Side-chain replacements in an antibody against a winged helix-turn-helix regulator

The target was a winged helix-turn-helix transcriptional regulator from Bacteroidota, possibly a single domain of it: MAITYEKKLPTVLNNGLGKFFEVISGKWKAFLLFHIHTGVKRPGQLQRIIPEADRRVLDQQLNELLIHGLLHKKIVEQKPLHVEYELTTIGESILPVLCKMNDWGDFYKEENERRSHNEK

The starting binder was an antibody Fv, numbered here sequentially along each chain: VH: EVQLVESGGGLVQPGGSLRLSCAASGFTLDDYIMHWVRQAPGKGLEWVASITADLDITSYADSVKGRFTISADTSKNTAYLQMNSLRAEDTAVYYCARDSVPYLQQLFGGFGLLYWGQGTLVTVSS VL: DIQMTQSPSSLSASVGDRVTITCRASQSLLNALAWYQQKPGKAPKLLIYSASKLQSGVPSRFSGSRSGTDFTLTISSLQPEDFATYYCQQQLKYPRTTFGQGTKVEIK

Modelled complex:
């Protein structure tokens, strides 16, 4: 006999979309993934490309991406400590999805500009 | 108005050195990726080197790695290509080019190089 | 390095012809590909960016598309000013980039 326990999770979030947003939620996570993919691998470099981000928030979101298995942390040197981030296979697999979201965002920006120009 | 002006080309013997300059105006060099692209007579475009000065990131084609150094002086808004140990196959027109958008705006790349200089000829000949 | 194989290396066509040029990448580029036109003695001119987006001021007879790792530049009706050499360029990872070897479009 299989006993199934329901975790205390909202039923509406117990699906692929809910899981997706749990993994990628965070103001900077998508941008971190793309910049790391393109070769910006060091924490200090990532901070420079997002100077508006609170350092602790950025570090927290990087750590969350590690915990969810989208990033791998490589220790290049221990003294002084030099670490680099790389996308895992799972991390790379989300990029086409985010690319489609960006395409829609570009479309939406163009529609907003057209509506603002034509508005009354 | 965005402008890129290359200078420093000329005739040099094999084993010699040249420094190319790319004077930029109309934008802040730190905000963009800058490139050197060369074209040998009758041949196609060959990427040589790139720099993202704000991040201290450089990259080189294998054919020039160890011989060429790309750099930038942000106070002069100028990029440089130091070319050492020149060979006959380095003979080409050298273009300076800039990415179309600031590097912070592009996530996927592929926005292309909208702005190019007129090129400067480097001839390596005995 | 990401290899870009551009085909054909040259072609002959007449004004009004539909011309298709293909670039194949050795790995996935997402949309990180651009197309250029170059005329003799001139710097290259950007035509298409992000695989399929038309650069401002470029005639609508030019278009780009992607199928997997194959990218296509199409000129729907060739004009006399379109006889030139065309290049693709990948920009997947900062700051490294590579160009295809070029396709020369000549008058028939």

The site was mostly helical, spanning target A30 to I49 and E92 to D106, with a loop at G39 to K41. Binder residues are marked heavy or light throughout, and unmarked residues are the target's. Structures and outcomes alike were inferred from computed models, not measured.

The first mutant combined light L30W and light Y94D. Taken as a pair, they appeared neutral for predicted binding. The tryptophan extended the leucine's contact with P96 to target L95, but the aspartate lost the tyrosine's packing and backbone hydrogen bond with T38. Gain and loss may have cancelled, and the starting design remained the current lead.

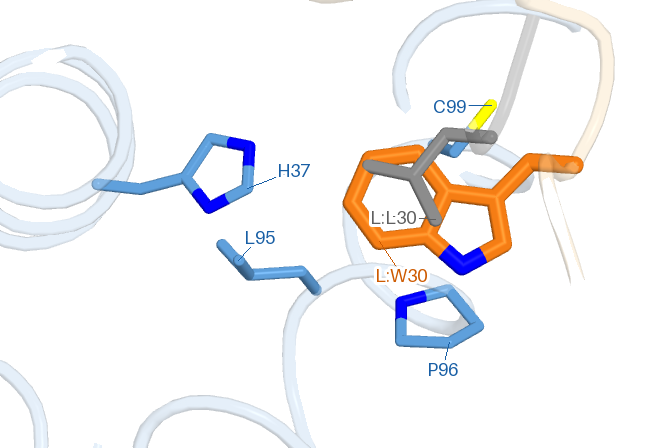
Light L30W, with the old side chain in gray, the new in orange, and target H37, L95, P96 and C99 in blue. Here and below, any dashes link polar atoms that lie close in one sampled model; some don't hold up in repeat predictions, and the text doesn't count them.

With heavy L107F and light Y94G, the binder was predicted to rank above the current lead. In CDR-H3, the leucine had touched F31 and F34. The phenylalanine also reached A30, L98 and N102, with a backbone hydrogen bond to N102. The glycine largely let go of T38, while nearby light L92 gained a backbone hydrogen bond to H37. Either fuller hydrophobic coverage or a more flexible CDR-L3 could have helped, and both replacements were kept.

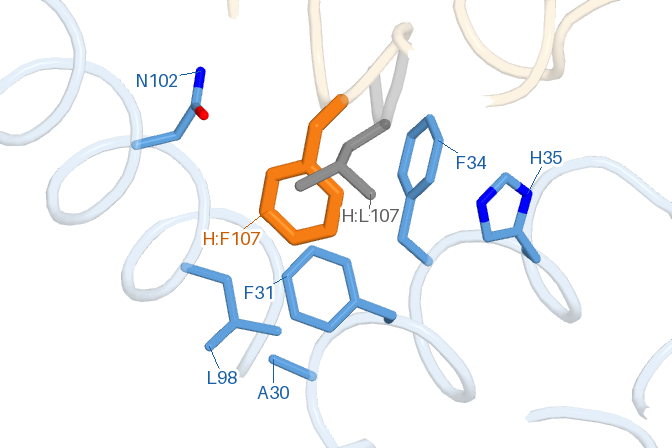
Heavy L107F with target A30, F31, F34, L98 and N102.

Heavy D54W with heavy L55W, in CDR-H2, impaired predicted binding. The aspartate had formed a salt bridge with R48, and the leucine had nestled among V40, Q45, R48 and I49. The mutant could not be placed reliably, so crowding by adjacent tryptophans is only a guess.

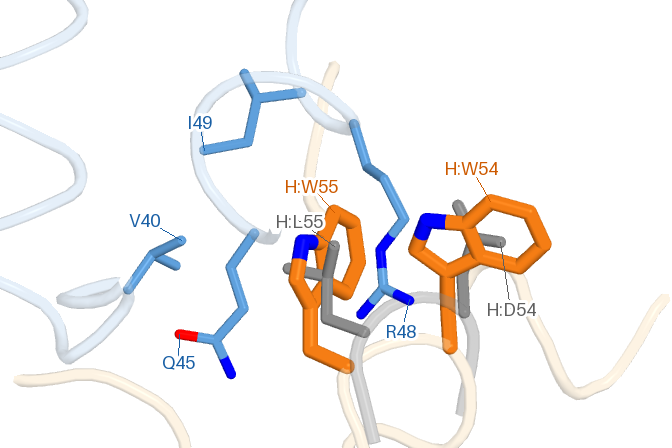
Heavy D54W and heavy L55W with target V40, Q45, R48 and I49.

Combining heavy D54W, heavy L55M and heavy F108Y disfavored modelled binding. The tryptophan lay against R48 and I49 but could not supply the salt bridge, while the methionine kept most of the leucine's contacts. The tyrosine hydrogen-bonded to D103 and left target L95 and L98, which the phenylalanine had covered. The new contacts apparently did not repay the lost charge pairing and nonpolar burial.

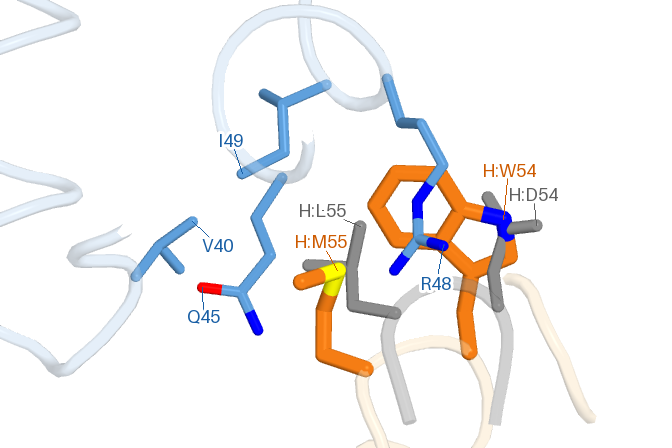
Heavy D54W and heavy L55M with target V40, Q45, R48 and I49.

The binder with heavy L55T and light K93R was predicted to underperform the current lead. Threonine offered less nonpolar surface to V40 and I49, and arginine kept the charge of a lysine that had rested against H37. The modelled placement was too uncertain to show which mattered.

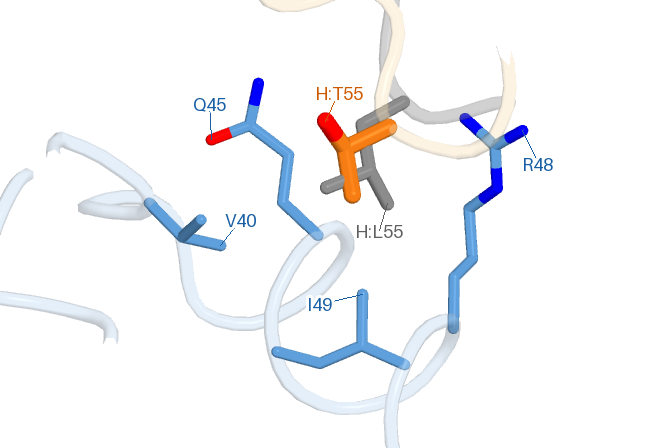
Heavy L55T with target V40, Q45, R48 and I49.

Taken together, heavy D54S, heavy L55Y and light L30D appeared to disfavor predicted binding strongly. No dependable structure emerged, but the serine removed the charge that had paired with R48, and the tyrosine added bulk beside it. The aspartate put a charge where leucine had met target L95, P96 and C99, probably a poor match for that nonpolar patch.

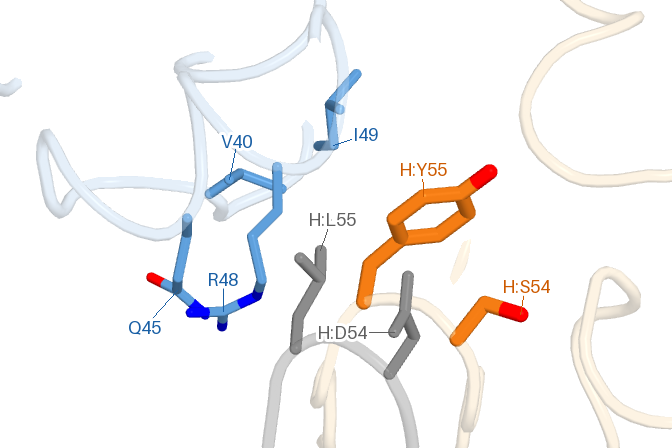
Heavy D54S and heavy L55Y with target V40, Q45, R48 and I49.

With heavy T52I and light N31Y, the binder fell below the current lead in predicted binding. Heavy position 52 made no consistent contact before or after. The tyrosine preserved the asparagine's hydrogen bond to D103 and added packing against C99 and D103. However, the bond from heavy F107 to N102 and the salt bridge from light K53 to D106 disappeared, suggesting a cost elsewhere in the interface.

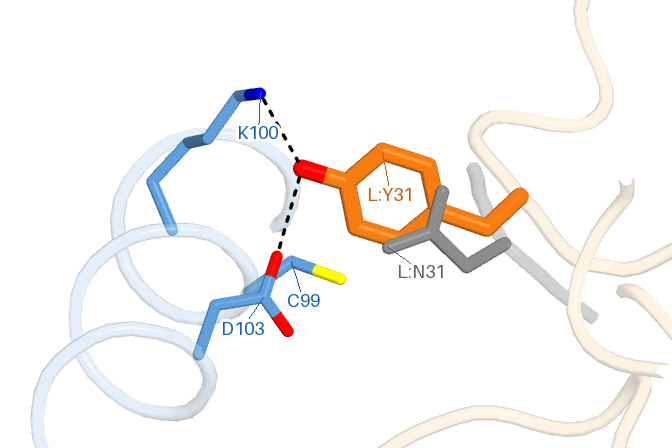
Light N31Y with target C99, K100 and D103.

Heavy F108I with light K93E sharply impaired computed binding. The phenylalanine had sat among target F34, L95, L98 and C99, and the lysine beside H37. A branched side chain may have fitted poorly, or the glutamate may have been repelled by target E92, but there was no trustworthy model of the complex to check either idea.

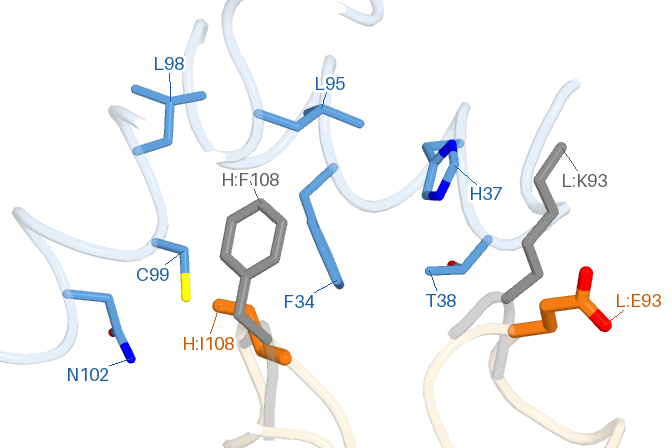
Heavy F108I and light K93E with target F34, H37, L95, L98 and C99.

Introducing heavy D54E and heavy F107A had a roughly neutral influence on predicted binding. The glutamate kept the charge but lost the salt bridge to R48, and the alanine gave up nearly all the ring's contacts. Heavy L55 gained a backbone hydrogen bond to R48 and heavy Q106 met F34, so neighbors may have compensated.

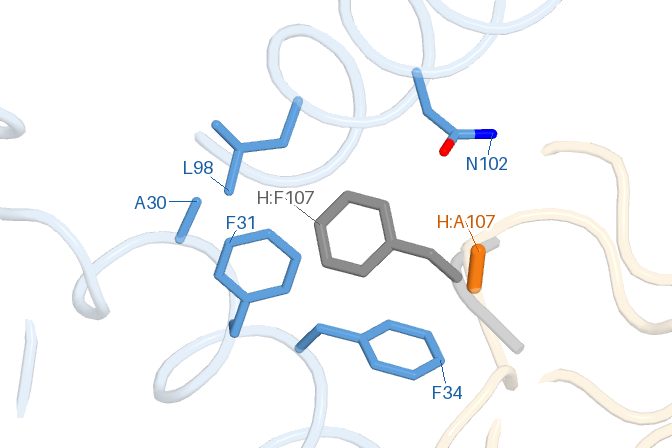
Heavy F107A with target A30, F31, F34, L98 and N102.

The mutant with heavy F108Y, light L92R and light P95M underperformed the current lead in the predictions. The tyrosine again traded target L95 and L98 for a hydrogen bond to D103. The arginine exchanged a backbone bond to H37 for a salt bridge with target E92, and the methionine lost the proline's faint contact with T38. Heavy D54 also lost its bonds to R48, so the new polar contacts seemingly came at the expense of existing ones.

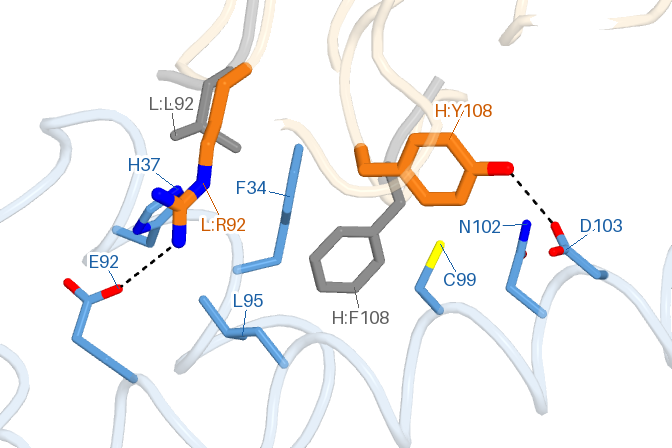
Heavy F108Y and light L92R with target F34, H37, E92, C99 and D103.

As a pair, heavy L104P and light L30W appeared to favor predicted binding. The proline only grazed H35 and I49, where the leucine had leaned on I49, and the tryptophan met target L95, P96 and C99 as its predecessor had. The contacts do not explain the gain, though proline may have stiffened CDR-H3 and tryptophan may have covered the patch more fully. Both were carried forward.

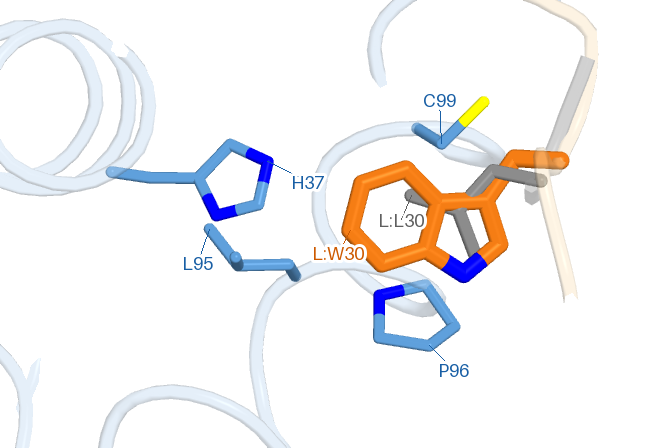
Light L30W with target H37, L95, P96 and C99.

With heavy I57E and heavy F107W, the binder was predicted to rank far below the current lead. The glutamate brought a charge to where isoleucine had touched V40 and Q45, and the tryptophan may have been too large for the space by A30, F31 and F34. Both readings are tentative, since the binder's position was poorly defined.

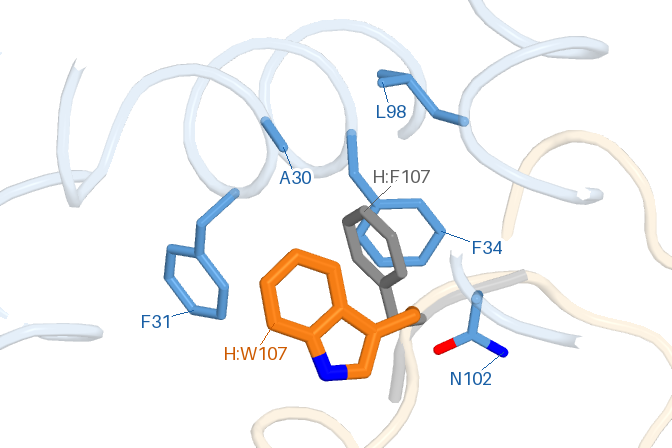
Heavy F107W with target A30, F31, F34, L98 and N102.

Heavy F107V with heavy F108G is worth a look, because it hardly moved predicted binding. The valine still reached F31, F34 and N102, while the glycine only brushed F34 and C99. Heavy P104 gained a backbone hydrogen bond to H35, but that scarcely explains why losing both rings cost so little. The current lead kept its phenylalanines.

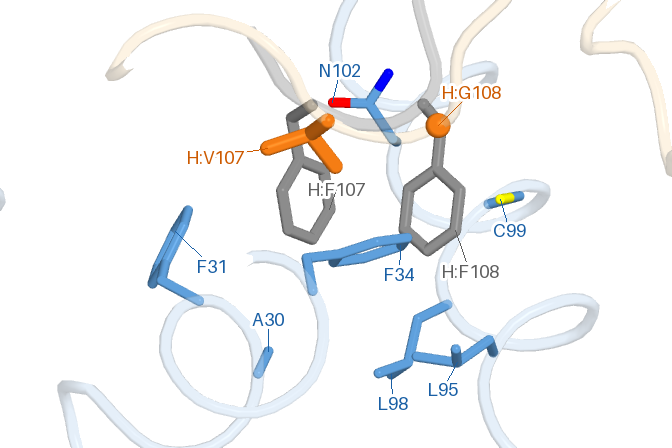
Heavy F107V and heavy F108G with target F31, F34, L95, C99 and N102.

Combining light A32G, light G94D and light P95L favored modelled binding. Light position 32 remained without a lasting contact. Light positions 94 and 95, which had only skimmed T38, now formed main-chain hydrogen bonds with the backbones of H37 and T38 respectively, and the aspartate made a salt bridge with K41. Heavy Y103 also bonded to the T38 backbone. The same aspartate had made little contact in the first mutant, so removing the adjacent proline may have let CDR-L3 settle differently. All three replacements were kept.

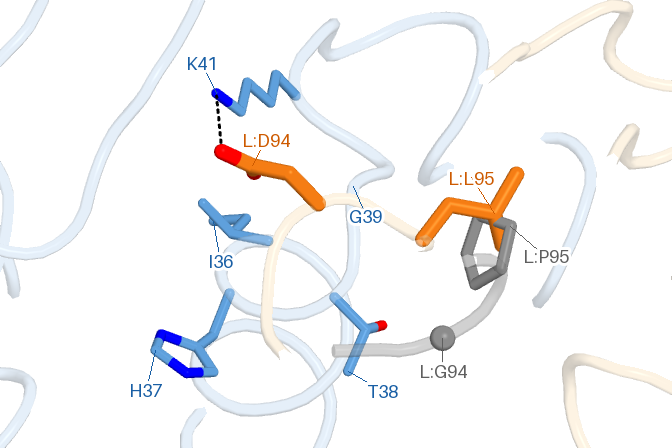
Light G94D and light P95L with target H37, T38 and K41, the old binder superimposed on the new pose.

The binder with heavy L55Y and light L29V was predicted to underperform the current lead by a wide margin. The tyrosine kept R48 and I49 and made a backbone hydrogen bond to Q45, but lost the leucine's packing with V40 and Q45. The shorter valine no longer reached target L95 and P96. Poorer nonpolar fit at either patch could have been responsible.

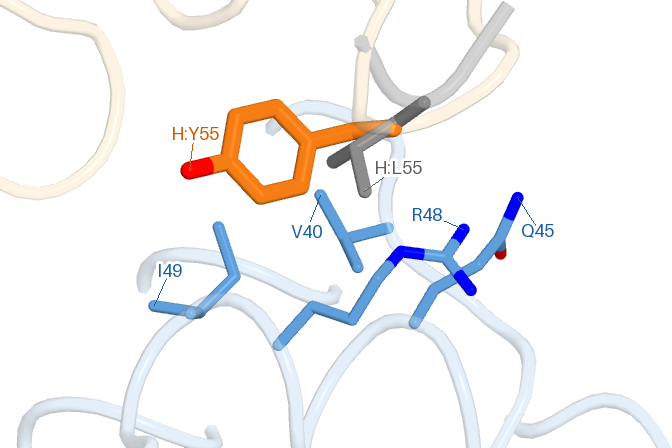
Heavy L55Y with target V40, Q45, R48 and I49.

The best design carried heavy L104P, heavy L107F, light L30W, light A32G, light Y94D and light P95L. It was predicted to bind far better than the start, with moderate confidence in the modelled interface: VH: EVQLVESGGGLVQPGGSLRLSCAASGFTLDDYIMHWVRQAPGKGLEWVASITADLDITSYADSVKGRFTISADTSKNTAYLQMNSLRAEDTAVYYCARDSVPYPQQFFGGFGLLYWGQGTLVTVSS VL: DIQMTQSPSSLSASVGDRVTITCRASQSLWNGLAWYQQKPGKAPKLLIYSASKLQSGVPSRFSGSRSGTDFTLTISSLQPEDFATYYCQQQLKDLRTTFGQGTKVEIK

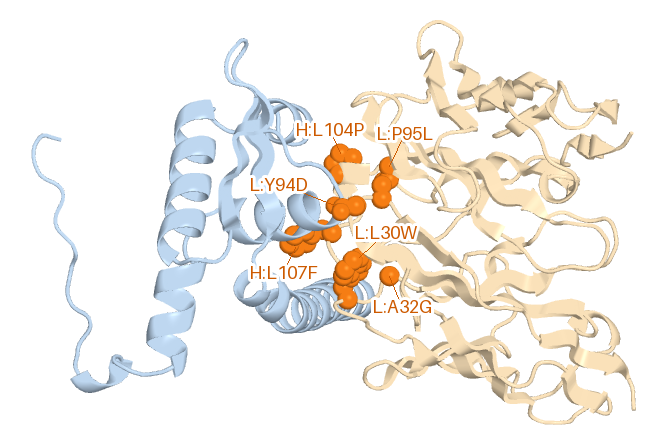
The final complex, with the target pale blue, the binder pale orange and side chains that differ from the start as orange spheres.

No replacement was tested alone, so the preferences are inferences. The predictions favored hydrophobic cover over the target's helices, with heavy F107 and heavy F108 around F31, F34 and L98, light L29 against target L95 and P96, and light W30 by F34 and C99. Smaller residues were tolerated at heavy 107, as was glycine at heavy 108. In CDR-H2 they favored aliphatic heavy L55 and heavy I57 against V40 and Q45, with an acid at heavy 54 near R48. Polar contacts completed the interface: light K53 with D106, light N31 with D103, light K93 with E92, light D94 with K41, heavy Y103 with T38, and the CDR-L3 backbone with H37 and T38.

The predictions disfavored every mutant that replaced heavy L55, along with those carrying an acid at heavy 57, light 30 or light 93, tryptophan at heavy 107, or tyrosine or isoleucine at heavy 108.